Designing a Minibinder for an Archaeal N-Acetyltransferase

The target was an N-acetyltransferase from the TACK group of archaea, or possibly one domain of it. Its site combined a helical surface with neighboring loops and strands, and offered aromatic, aliphatic and charged side chains.

Target sequence: MVEMEDIEEFPQLETDRLFLREMTIDDLKFYFRHFNNDKIVEGSCFPGPKSIEAARKELELYCIKPFKENRGIRWAIVRKAEGELIGTCGFYAWNKTAYRAEIGYDLNPAHWGQGIMTEALHAVLDYGFDRMGLNRIQAIIDSKNIRSMKVVRRLGFKKEGVLRENSYFNGQFRDEVCFSLLKNEWTKS

Starting binder, 63 residues: MNITERQMRKMFRYSVQEATDEELEDISEQFKQLEEAPTFDEFMESEAAEELLDFYRKRVLGQ

Structure prediction before any mutation:
């Protein structure tokens, strides 16, 4: 667990098709468009930022500062062939004394159905278990977001249960499903 | 009322969308205390938790 305290430079990750890099303020226009895409909003059950100024605040608070403040990490997902930024993924709600974090991810719908998010998250999970010293990684996913649940199931996450009416979106209470993955379940693969 | 850490984090996301730049500085510092607290229960005993909930009720829910 000492290794988590030694990470000072942003860890760039690479897969066959992807670069996973640090998000910067230059990503603001992508952030604003991406998180106002109807399919992204529907899947997350969270409204997009109403203005570019709100998007800047979100980008800073959720994507850039967490790593600098040693509280989490968010990668920009770049497809190598086009050099195109197509999504984000990372860890938040990092509880260092419990060796636990929550994983979040989103991908431009034009790039769905190609195994891209599974590929990205494989590298991210390796980082979380090996470099952040996590024991448990969890994902909490809206009960109607079947696509997102399939991603974590392919990665070996186990369903723990339904959090009944755990969120509220568009005038409706919504169920969420808790998935988790333990270090000893991942290192076998 | 009893709220979960997940619910608090979502309430903060809504608050970020509604806050002015000055308000955001204040609520971000209060939210940072959530990230630094040893447990969520300890954070919920703090003045910061009260102020985050108060901001959400007033600025997001219009109460």
């Amino acid at each position: 667990m000492v290794e988590m305290e030694d990470i000072e430079e942003f860890p760039q990750l690479e897969t066959d098709r992807l670069f996973l890099r640090e998000m910067t303020i230059d990503d603001l226009k992508f952030y604003f468009r991406h998180f106002n895409n109807d399919k992204i909003v529907e899947g997350s059950c969270f409204p997009g930022p109403k203005s570019i100024e709100a998007a800047r605040k979100e980008l800073e608070l959720y994507c850039i500062k967490p790593f600098k403040e040693n509280r989490g990490i968010r990668w920009a997902i770049v497809r190598k062939a086009e050099g195109e930024l197509i999504g984000t993924c990372g860890f938040y709600a990092w509880n260092k004394t419990a060796y636990r974090a929550e994983i979040g991810y989103d991908l431009n719908p034009a790039h769905w159905g190609q195994g891209i998010m599974t590929e990205a998250l494989h590298a991210v999970l390796d980082y979380g278990f090996d470099r952040m010293g996590l024991n448990r990684i969890q994902a909490i996913i809206d009960s109607k977001n079947i696509r997102s649940m399939k991603v974590v199931r392919r990665l070996g996450f186990k369903k723990e249960g339904v959090l009944r009416e755990n969120s509220y979106f568009n005038g409706q209470f919504r169920d969420e499903v808790c998935f988790s993955l333990l270090k000893n379940e991942w290192t076998k693969s | 009322m009893n709220i979960t850490e997940r619910q608090m984090r979502k309430m903060f996301r809504y608050s970020v969308q509604e806050a002015t730049d000055e308000e955001l500085e204040d609520i971000s510092e209060q939210f940072k205390q959530l990230e630094e607290a040893p447990t969520f229960d300890e954070f919920m005993e703090s003045e910061a938790a009260e102020e985050l909930l108060d901001f959400y009720r007033k600025r997001v829910l219009g109460q």

All structures were computed, and each outcome came from comparing how predicted interfaces scored, with nothing measured. Every variant was built on the best design so far, called the current lead, and judged against it.

At the start, the binder's first helix lay against target Phe46, Pro47 and Tyr62, and its Arg6 formed salt bridges with target Glu102 and Glu176. The second helix reached target Lys57, Leu61 and Arg71.

The first variant combined p.Lys10Ile, p.Arg13Gln, p.Gln17Ile and p.Thr20Glu, and it scored far below the starting design. Binder Lys10, Arg13 and Gln17 had all rested on target Phe46, and Gln17 had hydrogen-bonded to target Glu58 and the backbone of Pro47 and Gly48. An isoleucine side chain cannot make such bonds, a plausible cost, but the variant had no reliable placement in which to check this.

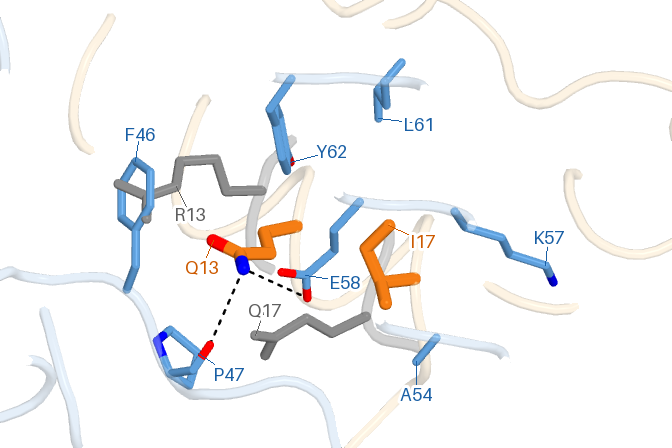
The changes p.Gln17Ile and p.Arg13Gln near target Phe46, Pro47, Glu58 and Tyr62, with old side chains gray, new ones orange and target residues blue. In every panel, a dashed line is a polar contact in that particular model; the text counts only contacts that most of the models share.

With p.Thr4Ser, p.Arg9Thr and p.Gln17Leu, computed binding went down sharply. Binder Thr4 had only grazed target Asn166, while Arg9 had lain against target Ala93. Leucine is about the size of glutamine but lacks its amide, so lost hydrogen bonding at position 17 was again a suspect. The binding geometry was left uncertain.

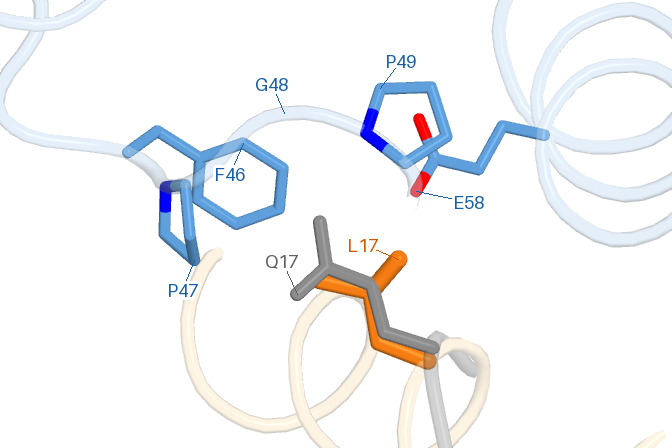
The change p.Gln17Leu beside target Phe46, Pro47, Gly48 and Glu58.

The set p.Phe12Thr, p.Arg13Glu, p.Asp21Asn and p.Lys32Asp was predicted to be severely damaging. Binder Phe12 and Arg13 had covered target Tyr62, and Asp21 had paired with target Arg56 and Lys57. Shorter side chains and a neutralized aspartate could have weakened both patches, although no dependable complex emerged.

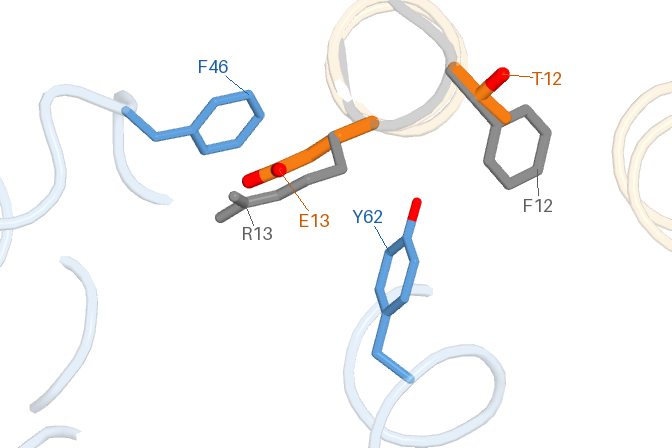
The changes p.Arg13Glu and p.Phe12Thr, overlaid on the earlier design's pose, with target Phe46 and Tyr62.

A variant carrying p.Glu5Ile, p.Lys10Arg and p.Arg13Ala was greatly inferior by the score and could not be docked with confidence. Binder Glu5 had been marginal, and position 10, where lysine had bonded to the backbone of target Cys45, kept its charge. The likeliest loss was at position 13, since alanine offers little to replace arginine's reach across target Phe46 and Tyr62.

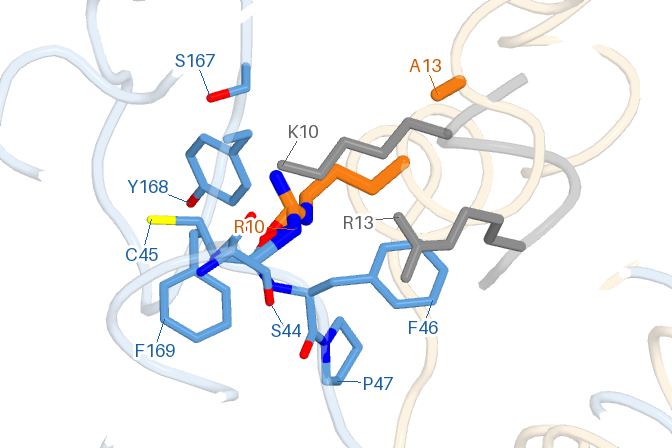
The changes p.Lys10Arg and p.Arg13Ala near target Cys45, Phe46 and Ser167.

Next came p.Leu24Phe, p.Ser28Ala, p.Phe31Tyr and p.Pro38Glu, and computed binding went up substantially. Binder Phe31 had made no consistent contact, whereas Tyr31 lay against target Leu61, Tyr62 and Arg71. Phe24 kept leucine's partners, target Lys57 and Leu61, while Ala28 and Glu38 made only glancing contact. Aromatic rings suit a surface formed by leucine and the long carbon chains of basic residues, so fuller packing may explain the gain, though no change was isolated.

The first helix also adjusted. The backbone of binder Arg13 gained a hydrogen bond to target Tyr62, Val16 traded target Leu61 for Glu58, and Lys10 and Phe12 stopped packing on target Phe46 and Tyr62, respectively. This variant became the current lead, with all four changes carried forward.

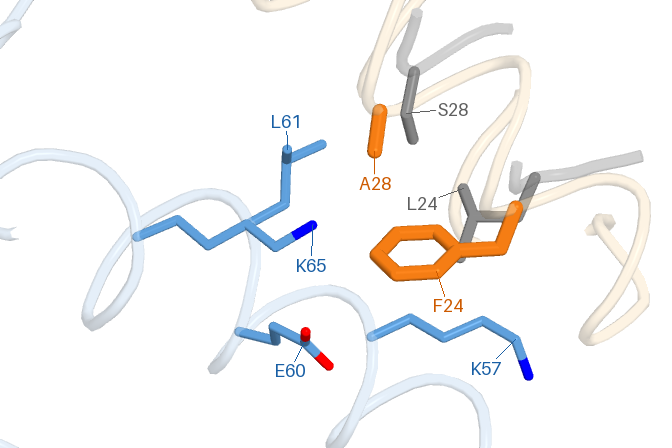
The changes p.Leu24Phe and p.Ser28Ala with target Lys57, Glu60, Leu61 and Lys65.

The combination of p.Arg9Tyr, p.Arg13His, p.Gln17Tyr and p.Lys32Arg scored far below the current lead. Binder Tyr9 added contact with target Tyr92, Arg32 settled against target Arg71, and His13 still met target Phe46 and Tyr62. Tyr17, however, lay on target Pro47, Gly48 and Lys50 without glutamine's hydrogen bonds, and binder Val16 came away from target Lys57 and Glu58. The new contacts apparently did not make up for the lost hold around Glu58.

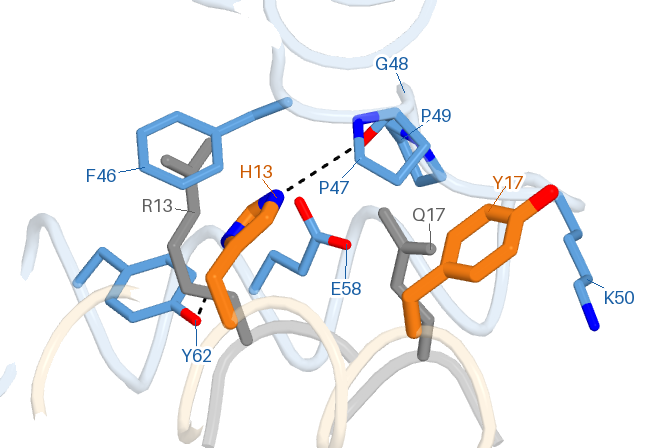
The changes p.Gln17Tyr and p.Arg13His among target Phe46, Pro47, Lys50, Glu58 and Tyr62.

Introducing p.Arg13Leu, p.Tyr14Trp, p.Gln17Pro and p.Asp21Ile was predicted to be highly damaging. Binder Tyr14 had rested on target Phe46 and Pro47, and Asp21 had formed a salt bridge with target Lys57. Isoleucine cannot keep that bridge, and proline both lacks glutamine's side-chain amide and tends to disrupt helices. Without a trustworthy pose, these remained possible causes only.

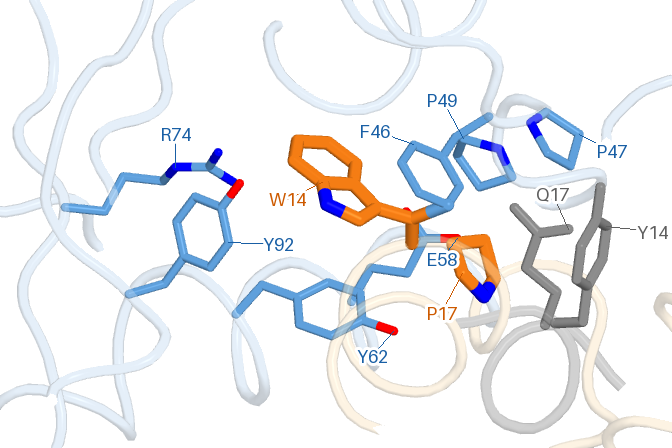
The changes p.Gln17Pro and p.Tyr14Trp near target Phe46, Pro47 and Glu58.

Computed binding went down steeply with p.Phe12Val, p.Arg13Val, p.Tyr14Met and p.Val16Tyr, and the binder's position became uncertain. Valine probably could not span target Phe46 and Tyr62 as Arg13 had, and methionine removed the ring beside target Pro47. Tyrosine may also have been too bulky where binder Val16 had fitted against target Lys57 and Glu58.

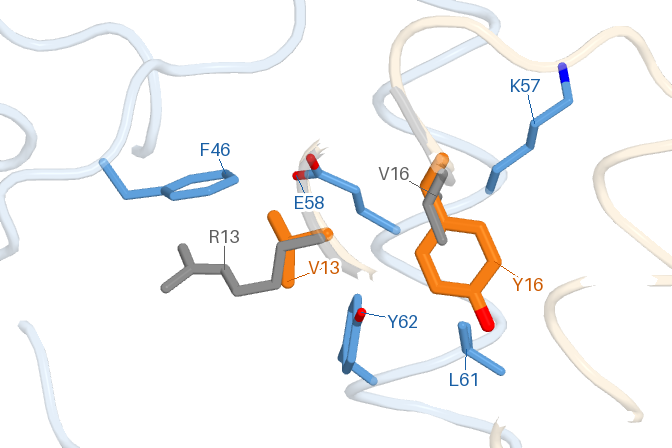
The changes p.Val16Tyr and p.Arg13Val, superimposed on the earlier design's pose, with target Phe46, Lys57, Glu58 and Tyr62.

Together, p.Glu5Lys, p.Arg6Ile, p.Gln17Asn and p.Glu35Arg proved far inferior by the score. Isoleucine gave up the charge with which binder Arg6 had engaged target Glu102 and Glu176, and position 35, which had lain against target Arg71, now shared its positive charge. Asparagine kept the amide at position 17 but may have been too short to link target Pro47 and Glu58. No credible arrangement was found to separate these explanations.

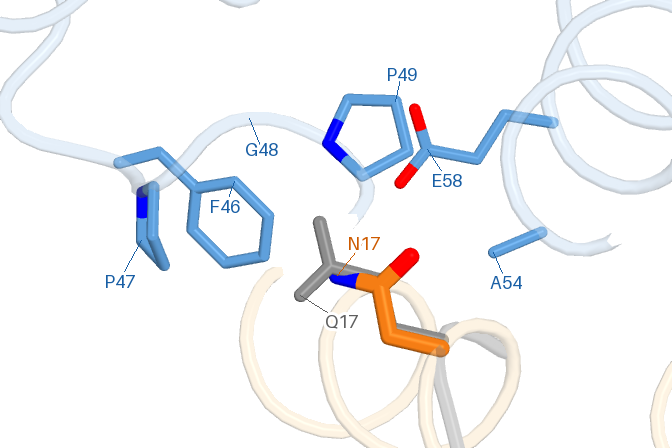
The change p.Gln17Asn, placed on the earlier design's pose, near target Pro47, Gly48 and Glu58.

The variant with p.Phe12Tyr, p.Val16Thr and p.Gln17Lys scored far below the current lead and lacked a well-defined binding mode. The first two changes roughly preserved shape while adding polarity. Lysine might seem a natural partner for target Glu58, but it can only donate hydrogen bonds and may not reproduce the geometry by which binder Gln17 also reached the backbone of target Pro47.

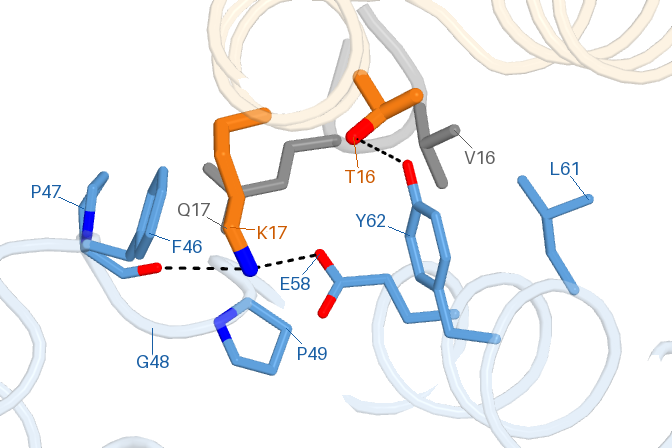
The changes p.Gln17Lys and p.Val16Thr near target Pro47, Glu58 and Leu61.

The changes p.Tyr14His, p.Ala19Ser and p.Leu34Phe were predicted to be advantageous. Binder His14 kept a ring against target Phe46 and Pro47, and Ser19 hydrogen-bonded through its backbone to target Lys57, which Ala19 had only brushed in the current lead. Position 34 had no persistent target contact before or after. Elsewhere, binder Arg13 gained packing and a salt bridge with target Glu58, Arg9 reached target Tyr92, and Gln17 left target Phe46. The benefit may therefore have come partly from a better seating of unchanged residues. All three changes were carried forward as the current lead.

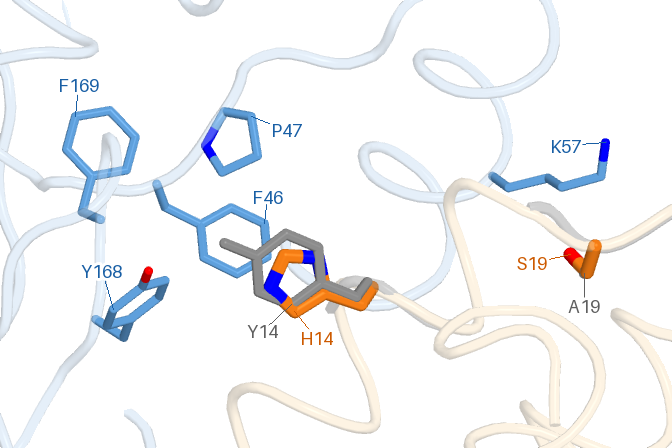
The changes p.Tyr14His and p.Ala19Ser with target Phe46, Pro47 and Lys57.

On that background, p.Phe12Ile, p.Arg13Phe, p.Ser19Tyr and p.Phe24Val sent computed binding far down, leaving no convincing complex. Phenylalanine at position 13 offered a ring to target Phe46 and Tyr62 but no charge for Glu58. Valine also offered much less surface where binder Phe24 had covered target Lys57, Glu60 and Leu61. Either loss could have contributed.

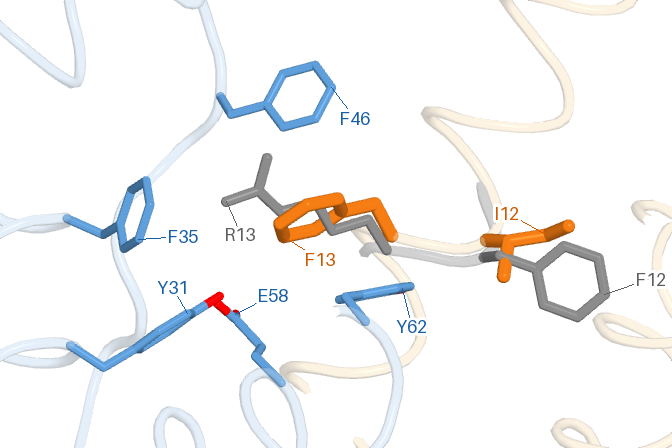
The changes p.Arg13Phe and p.Phe12Ile near target Phe46, Glu58 and Tyr62.

A variant bearing p.Phe12Trp, p.Arg13Asn, p.Val16Ala and p.Ala28Gly was much inferior by the score, and its placement was unresolved. Asparagine lacks both the length and the charge of binder Arg13. Alanine probably thinned the packing of position 16 against target Lys57 and Glu58, and glycine may have loosened the second helix.

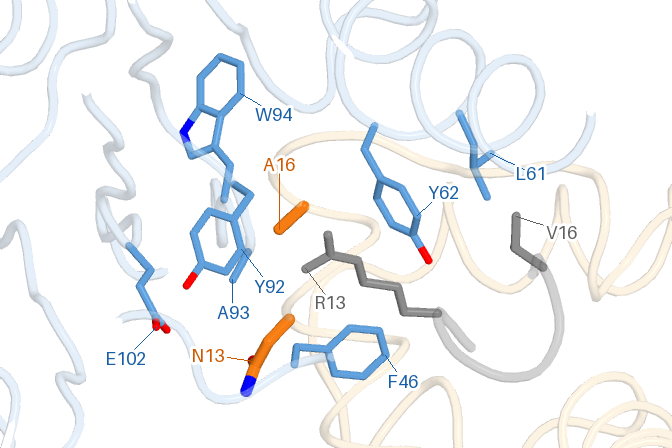
The changes p.Arg13Asn and p.Val16Ala, mapped onto the earlier design's pose, with target Phe46, Leu61 and Tyr62.

With p.Lys10Glu, p.Arg13Glu and p.Lys32Tyr, the design scored far below the current lead. Binder Lys10 had formed a salt bridge with target Glu176, as had Arg13 with target Glu58, while Lys32 had lain against target Glu69. Reversing the charges at positions 10 and 13 would turn attraction into repulsion, a reasonable inference although the modelled complex was too uncertain to show it.

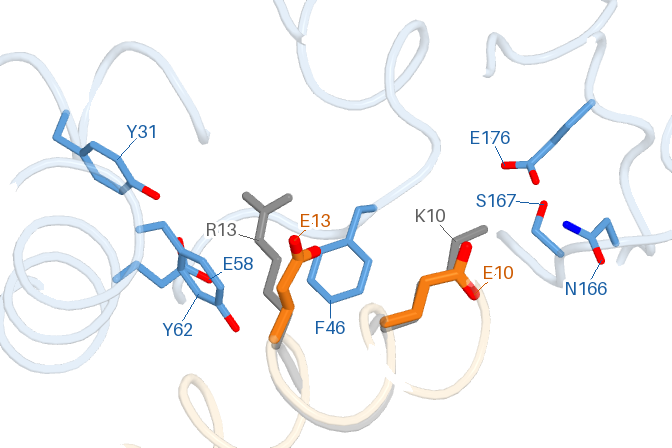
The changes p.Arg13Glu and p.Lys10Glu, laid over the earlier design's pose, with target Phe46, Glu58, Tyr62 and Glu176.

The set p.Phe12Ile, p.Glu18Gln and p.Asp21Glu was predicted to be tolerated, scoring about level with the current lead. Binder position 12 still only skimmed target Tyr62, and position 18 lost a faint contact with target Lys50. Glu21 swapped a salt bridge with target Lys57 for one with Arg56 and stayed near the like charge of target Glu53. This suggested that p.Phe12Ile alone had not caused the earlier large drop. The changes were not kept.

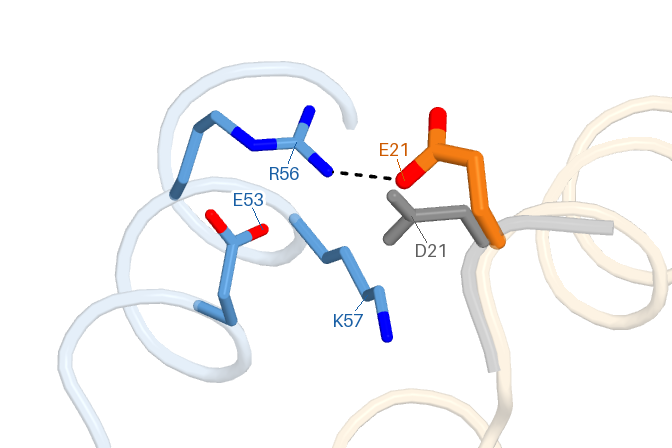
The change p.Asp21Glu with target Glu53, Arg56 and Lys57.

Computed binding was essentially unchanged by p.Phe24Tyr, p.Lys32Trp and p.Glu38Arg. Binder Trp32 spread from target Glu69 onto Leu61, Lys65, Pro66 and Arg71, Tyr24 held target Lys57 and Leu61 but not Glu60, and Arg38 had no stable partner. Meanwhile, target Arg71 lost its packing with binder Tyr31 and its salt bridge with binder Glu35. The gains and losses may have cancelled, and the current lead stayed in place.

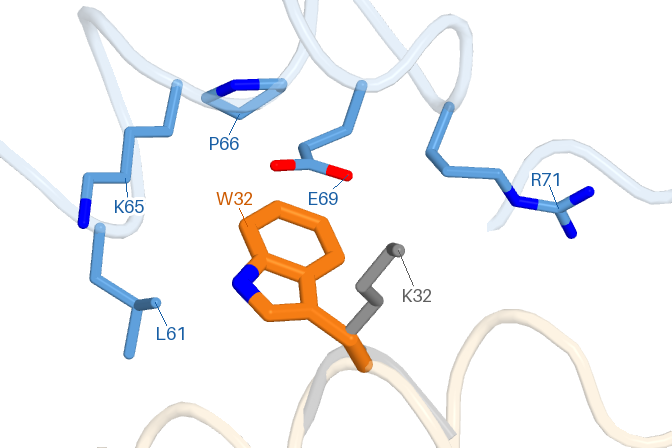
The change p.Lys32Trp among target Leu61, Lys65, Pro66, Glu69 and Arg71.

The best design overall thus carried p.Tyr14His, p.Ala19Ser, p.Leu24Phe, p.Ser28Ala, p.Phe31Tyr, p.Leu34Phe and p.Pro38Glu. It was far superior to the start by the score, with a confidently predicted interface.

Final binder sequence: MNITERQMRKMFRHSVQESTDEEFEDIAEQYKQFEEAETFDEFMESEAAEELLDFYRKRVLGQ

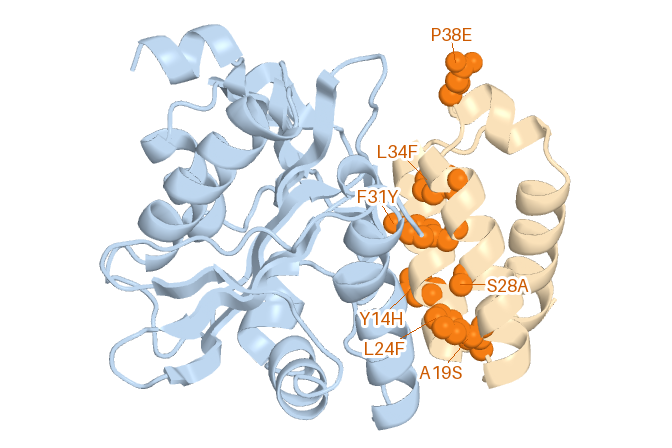
The whole final complex, with the target pale blue, the binder pale orange and side chains that differ from the start as orange spheres.

For this target, the predictions favored keeping binder Arg13 and Gln17. Arginine supplied a long side chain for target Phe46 and Tyr62 and a charge for Glu58, while glutamine linked that same glutamate to the backbone of target Pro47. Every large drop involved replacing at least one of the two, although always alongside other changes. Around them, the favored design had a ring at binder position 14, a compact hydrophobic residue at 16, and basic residues at 6 and 10 facing target Glu102 or Glu176.

On the second helix, the predictions favored aromatic residues at binder positions 24 and 31 over target Leu61, with acidic residues at 21 and 35 for target Lys57 or Arg56 and for Arg71. Positions 12, 18, 32 and 38 appeared more permissive. The choices to avoid were shortening or neutralizing position 13, replacing glutamine at 17 even with asparagine, and placing acidic side chains opposite the target's glutamates. Extra bulk brought no predicted gain when existing contacts were lost along with it.